# Varying a minibinder against a metallopeptidase family protein

The target was a metallopeptidase family protein. Its binding site ran from an acidic helix near the N-terminus, along a loop, to neighbouring strands.

Target sequence: MVTIEEMGRMLDEIADSFPEEMFRELSGGIVLVPELKLNPMSVNSDLYILGEYHRGFNSGKYILIYYGSFMKVYGYMEESELKERLEHTLKHEFIHHLEALAGERGLEKEDAKNLFDYIMLRDWKSRK

Starting minibinder, 84 residues: SAEEVYREALSLPPDELFNVVDAFARQGADRRQRRGLRYNARRIARLAASGDPDDAREARRLQEVFADGARILFLRLEEERRRQ

Predicted starting complex, target first:
Amino acid sequence: MVTIEEMGRMLDEIADSFPEEMFRELSGGIVLVPELKLNPMSVNSDLYILGEYHRGFNSGKYILIYYGSFMKVYGYMEESELKERLEHTLKHEFIHHLEALAGERGLEKEDAKNLFDYIMLRDWKSRK
Amino acid sequence: SAEEVYREALSLPPDELFNVVDAFARQGADRRQRRGLRYNARRIARLAASGDPDDAREARRLQEVFADGARILFLRLEEERRRQ
């Protein structure tokens, strides 16, 4: 079973793979906490929140990953599969970050998703 | 206090913001918690050093965002300490 320390290492590796521009204004970083978080709309305590995108007091922004929730949902997986799910979750939260940045500039949310895909594809090609 | 962390981070010269990140490392902040601060400190320092007035203005704006991130990390470390 992947430990919180091992998941932290996975997050570090995944974050290193992202283009520098994705971290623009993400000064609160990526936070991994041991907690399990239930969706407050869960009727049977069976909807877990895996990650969240937060805005701070003065426009500071950060991504939060819940180790407890992640292990409840995906804890049975082998390390490589779990890393793929973690990367998917993190990419989802980065899309929210781009949406927030786009909204501050009056751009549409669909443009943020397309920009994310373009940046990730461009960076992948340039690194190879 | 969190407000003192914010004001200190806001008042530092841009090329000294890495000192804030290093201080958090010594207080036990994980690398993934510090990654955003470190990354943005580098960007702020580069913009402040460019000589372009638009870049200098952007660096000042981003330093406010950095300072809020430092406040957030301080509060997270305080919460972690209370769990022990």

The binder met this site with its third and fourth helices. Helix 3 lay against the stretch from target G8 to I30, while helix 4 reached from target E25 past N58 and Y62 to E35. Each candidate carried one mutation and was compared with the template, the best design so far. Nothing was tested in the laboratory, and all structures and effects on binding were computed.

## R61N

Replacing R61 in binder helix 4 with asparagine lowered predicted affinity. The arginine had formed a salt bridge with target E25, despite lying near the positive target R105. The short, neutral asparagine kept no stable contact, suggesting that the bridge outweighed any repulsion.

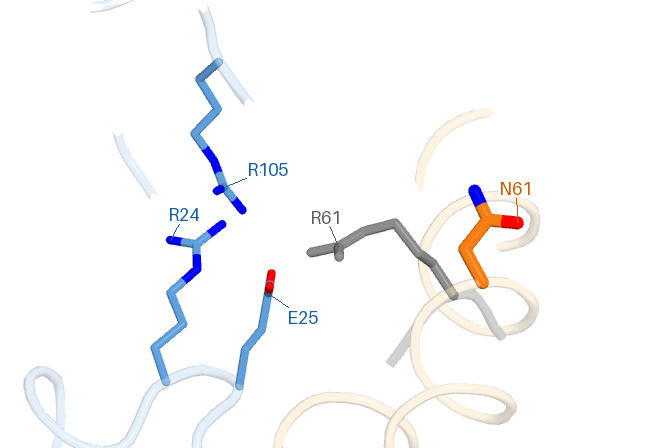
R61N, with the old side chain in gray, the new one in orange and target R24, E25 and R105 in blue. Only one of the repeated predictions is pictured each time, with dashes for its possible hydrogen bonds; the discussion ignores those that don't recur across predictions.

## E58M

Predicted affinity was far lower with E58M, also in helix 4. The glutamate had sat near the negative target E25, so removing its charge might have looked helpful. However, the candidate could not be placed reliably on the target, and the contacts left the loss unexplained.

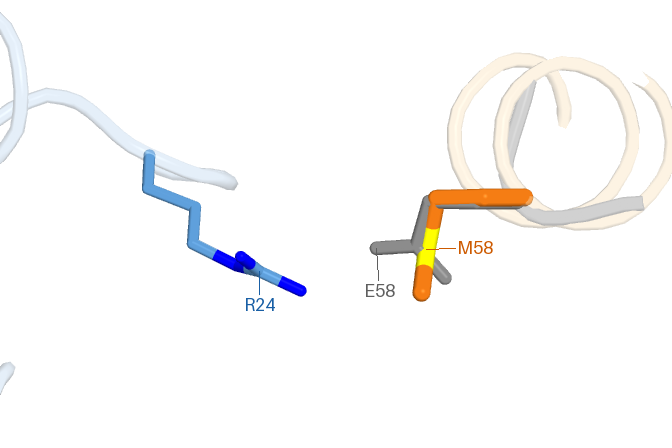
E58M laid onto the template's pose, with target R24.

## R32K

R32K, in helix 3, raised predicted affinity and became the template. Arginine had rested against target G8 and L11, with a hydrogen bond joining its backbone to that of target I30. Lysine kept that bond, packed against target L11, D12 and I30, hydrogen-bonded to the G8 backbone, and engaged D12 through both a salt bridge and its own backbone. The slimmer positive side chain may have fitted better between the target's helix and strand.

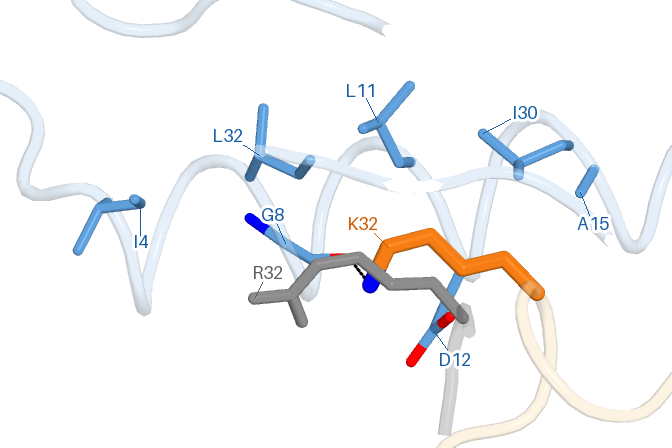
R32K among target G8, L11, D12 and I30.

## V65Q

The helix 4 mutation V65Q left predicted affinity about the same and was not kept. Both residues touched target S59 and bonded to target S27 through their backbone. Glutamine exchanged valine's packing against target E25 for a hydrogen bond to it, apparently an even trade.

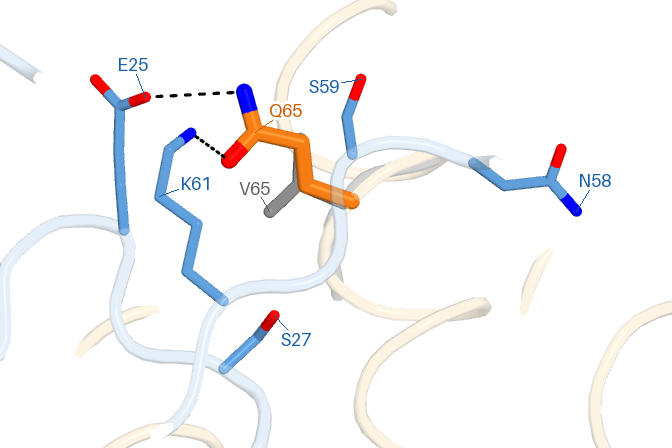
V65Q beside target E25, S27 and S59.

## L62F

The candidate carrying L62F in helix 4 had lower predicted affinity. Leucine and phenylalanine both lay against target E25, so the ring added bulk without finding a new partner. It may have been harder to accommodate beside the loop.

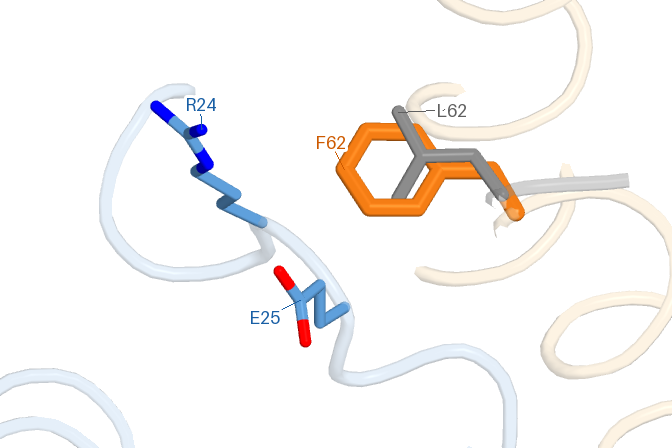
L62F with target R24 and E25.

## E64A

With E64A in helix 4, predicted affinity was higher, and the mutation joined R32K in the template. The glutamate had made no lasting target contact, and alanine only grazed target N58. Elsewhere, binder I72 gained packing against target G28. Alanine favors helices and may have helped this one settle, but its own contacts did not explain the gain.

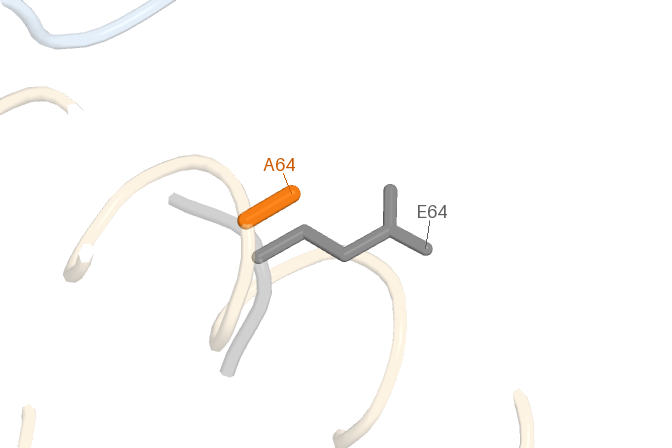
E64A, with no target residue near enough to be drawn.

## R35H

Predicted affinity fell sharply with R35H in helix 3. Arginine had formed a salt bridge with target D16, hydrogen-bonded to the backbone of target A15 and F18, and leaned on target F23. Histidine still touched A15 and F23 and hydrogen-bonded to D16, but lost the bridge and the backbone bonds. It was probably too short and too weakly charged to stand in.

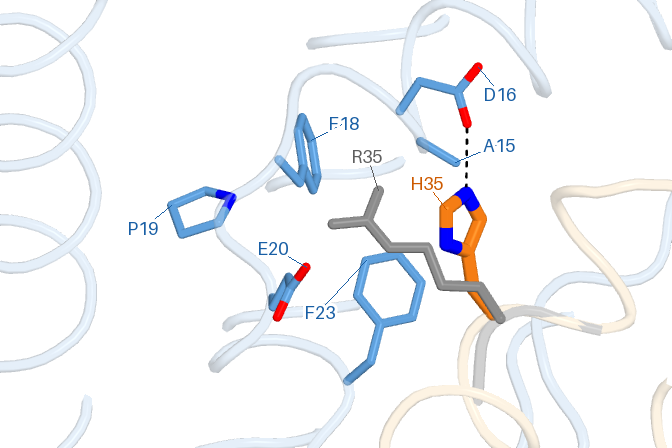
R35H among target A15, D16, F18 and F23.

## K32E

Reversing the charge with K32E gave much lower predicted affinity. Lysine had paired with target D12, whereas the glutamate candidate had no dependable bound arrangement. Repulsion from D12 was a plausible cause.

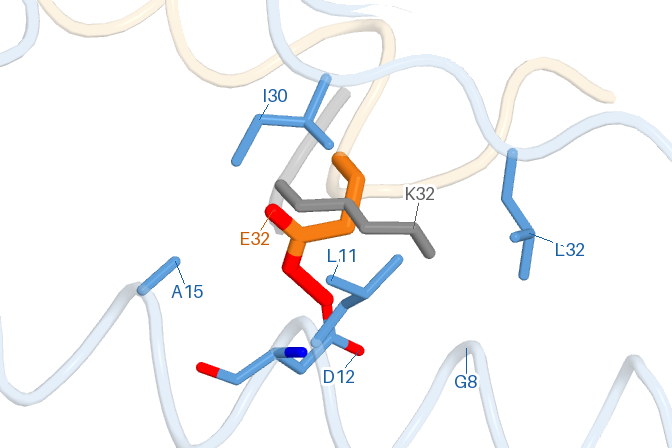
K32E near target G8, L11, D12 and I30.

## D68I

D68I, in helix 4, lowered predicted affinity. Aspartate had hydrogen-bonded to the backbone of target N58, S59 and G60. Isoleucine, whose side chain cannot form such bonds, simply rested against S59, as binder I72 now did too. Nonpolar packing seemed a poor substitute where the target offered polar backbone groups.

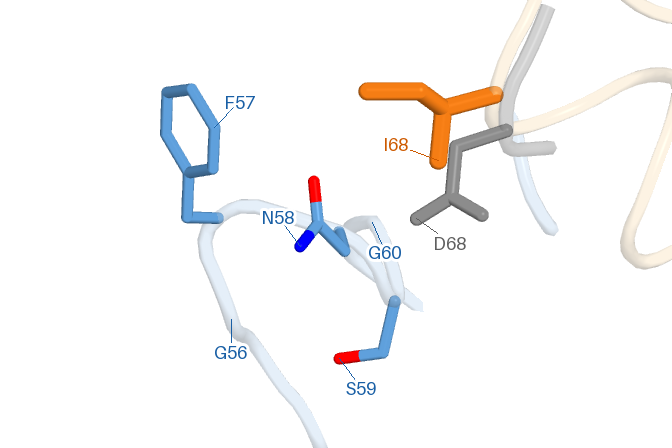
D68I against the target segment from G56 to G60.

## G36Y

Putting a large ring into helix 3 with G36Y made predicted affinity far lower. Glycine had only brushed target F23, L26 and S27. Tyrosine pressed against target E25, L26 and S27, and binder I72 also reached S27. However, binder K32 lost its backbone bond to target I30, binder L37 left target S27, and binder Y39 left target F23. The ring probably wedged the helix away from the site.

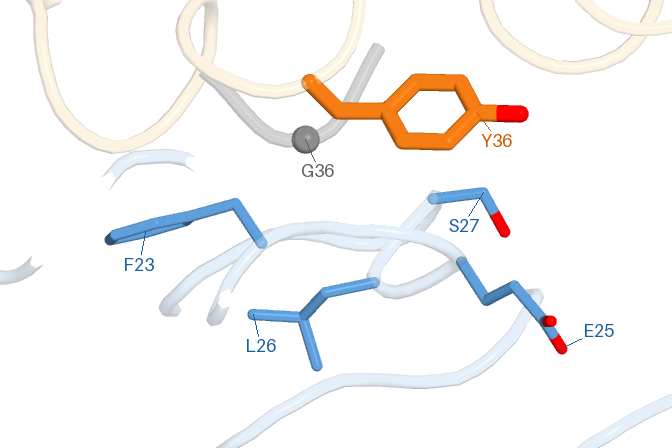
G36Y beside target F23, E25, L26 and S27.

## L62F with E64A present

On the template that now included E64A, L62F gave far lower predicted affinity. The ring again kept leucine's contact with target E25, but binder I72 lost its packing against target G28, and binder E58 no longer lay near E25. These changes suggested that the extra bulk shifted helix 4.

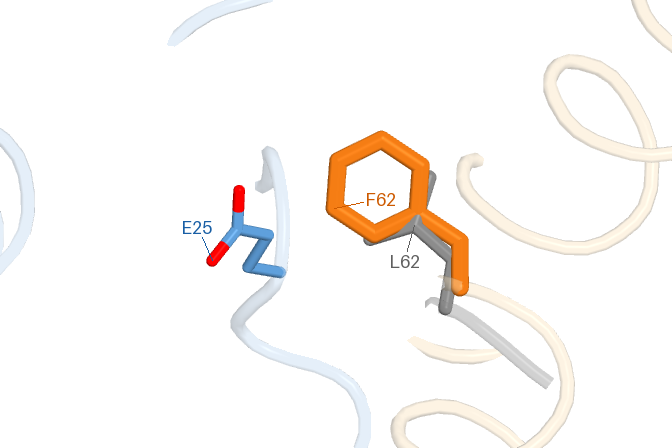
L62F next to target E25.

## G69H

Predicted affinity dropped steeply with G69H in helix 4. Glycine had made only glancing contact with target S27, G28 and G60, and no trustworthy complex emerged with histidine. As at binder position 36, the helix probably passed too close to the target to admit a ring.

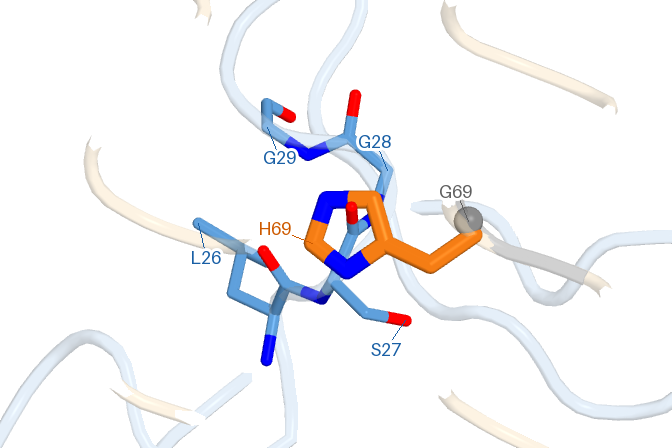
G69H laid onto the template's pose, with target L26, S27, G28 and G29.

## K32R

Restoring arginine with K32R lowered predicted affinity, so lysine stayed. This time arginine reproduced lysine's polar contacts, including the salt bridge with target D12, so that bridge alone could not explain the preference. Packing did differ: arginine leaned on target G8 instead of D12, and binder D30 also lost touch with D12. Shape therefore seemed to matter alongside charge.

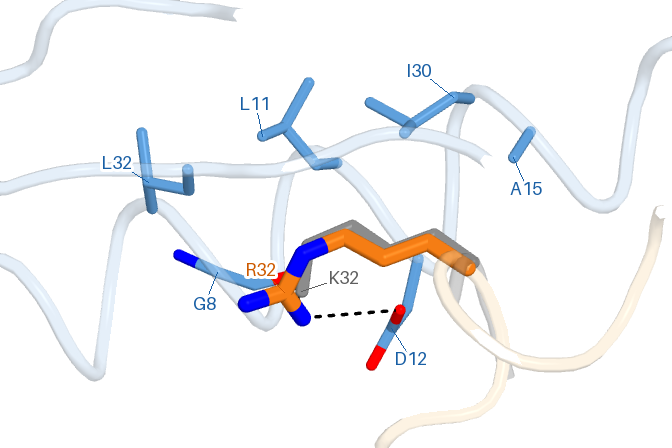
K32R among target G8, L11, D12 and I30.

## L37Q

Predicted affinity was essentially unchanged by L37Q in helix 3, and the template kept leucine. Leucine had packed against target S27, whereas glutamine only skimmed target L26 and S27. Binder R76 meanwhile gained a hydrogen bond to target Y62. Either the leucine contact mattered little or the new bond offset its loss.

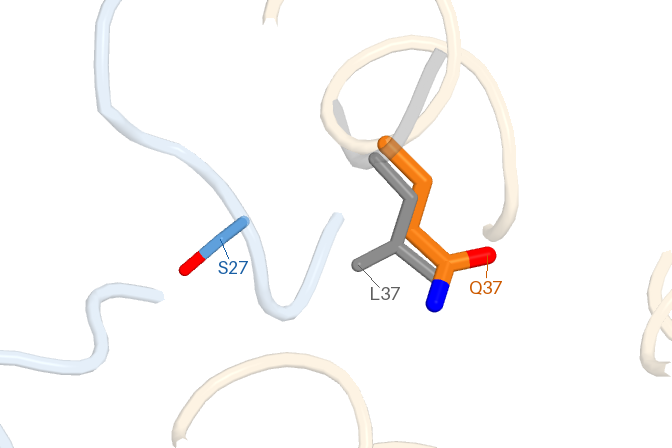
L37Q beside target S27.

## D68T

The D68T candidate had lower predicted affinity. Threonine preserved the packing against target N58 and G60 and the hydrogen bond to the N58 backbone, but lost the bonds to target S59 and G60. A new bond from binder R76 to target Y62 did not appear to compensate. As with D68I, the likely lesson was that a carboxylate suited this stretch of backbone better.

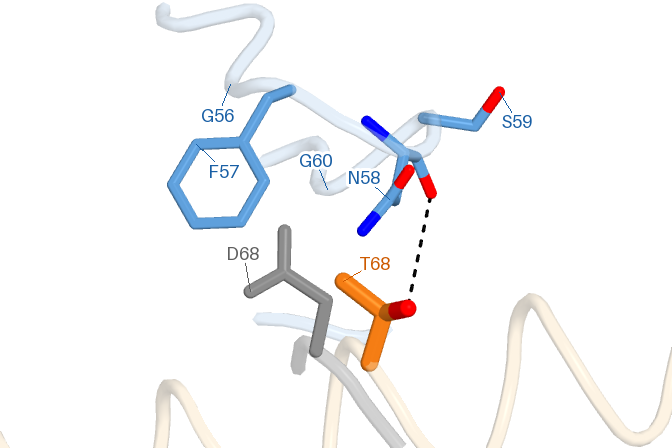
D68T with target N58, S59 and G60.

## R61K

R61K kept the positive charge, yet predicted affinity was far lower. Lysine did not hold arginine's salt bridge to target E25 or any other persistent contact, and binder I72 came away from target G28. Together with R61N, this suggested that the position needed arginine's reach and broad, hydrogen-bonding tip.

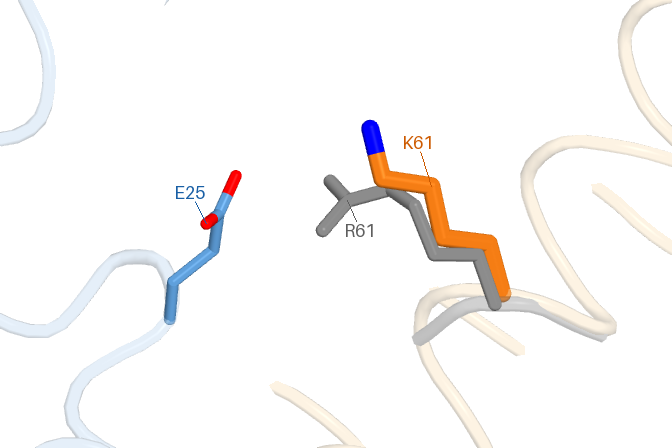
R61K near target E25.

## L62K

Much lower predicted affinity followed from L62K. Lysine replaced leucine's packing against target E25 with a salt bridge, but also came near the positive target R24 and R105. Packing was lost between binder Y39 and target E21, and between binder I72 and target G28. Repulsion and a disturbed fit probably cost more than the bridge supplied.

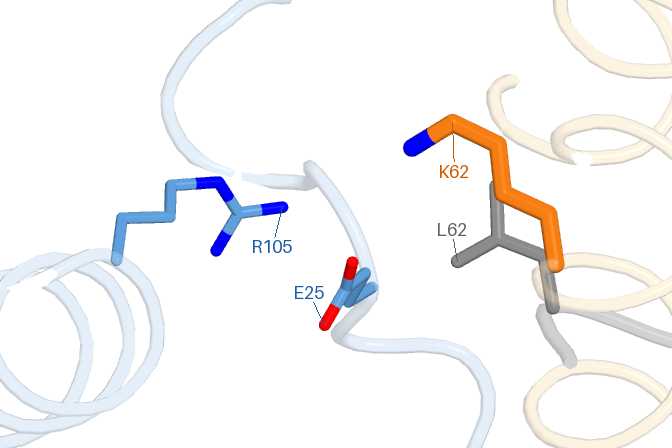
L62K with target E25 and R105.

## R76F

R76F, in helix 4, gave higher predicted affinity and was kept. Arginine had packed only against target V31, while phenylalanine lay against target V31, V33, Y62 and L64. These strand residues formed a largely hydrophobic patch, which probably suited an aromatic ring better than a charged side chain.

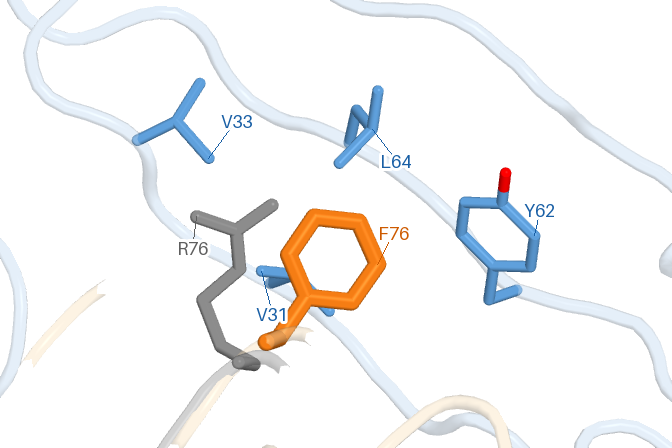
R76F against target V31, V33, Y62 and L64.

## R32K, E64A and R76F together

The best design combined R32K, E64A and R76F. Its predicted affinity was far higher than that of the starting design, and its interface was modelled with confidence.

Final sequence: SAEEVYREALSLPPDELFNVVDAFARQGADRKQRRGLRYNARRIARLAASGDPDDAREARRLQAVFADGARILFLFLEEERRRQ

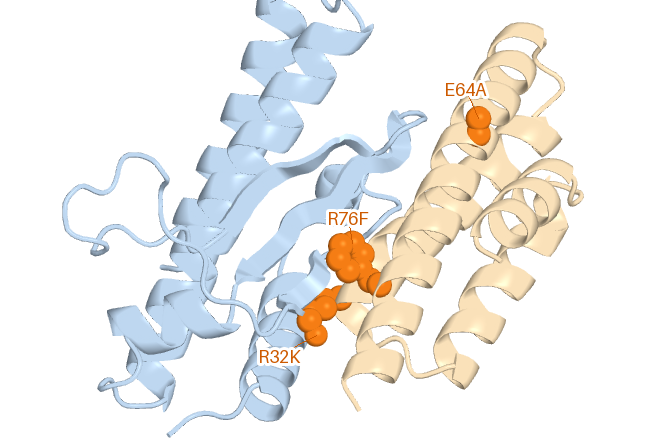
The final complex, with the target in pale blue, the binder in pale orange and the side chains from R32K, E64A and R76F as orange spheres.

## What the predictions favored

On binder helix 3, the predictions favored positive side chains facing the target's acidic helix: lysine at position 32 for target D12, and arginine at 35 for target D16 and the nearby backbone. On helix 4, they favored arginine at 61 and leucine at 62 against target E25, aspartate at 68 for the backbone around target N58 and G60, and phenylalanine at 76 on the hydrophobic strand patch. Alanine was preferred to glutamate at binder position 64, while positions 37 and 65 tolerated glutamine.

The changes to avoid, by these predictions, were rings in place of binder G36 or G69, negative charge at 32, phenylalanine or lysine at 62, and substitutions that gave up polar bonds at 35, 61 or 68. Methionine at 58 was also disfavored, for unclear reasons. Even arginine and lysine were not interchangeable, so the favored binder matched each part of the site in reach and shape as well as in charge.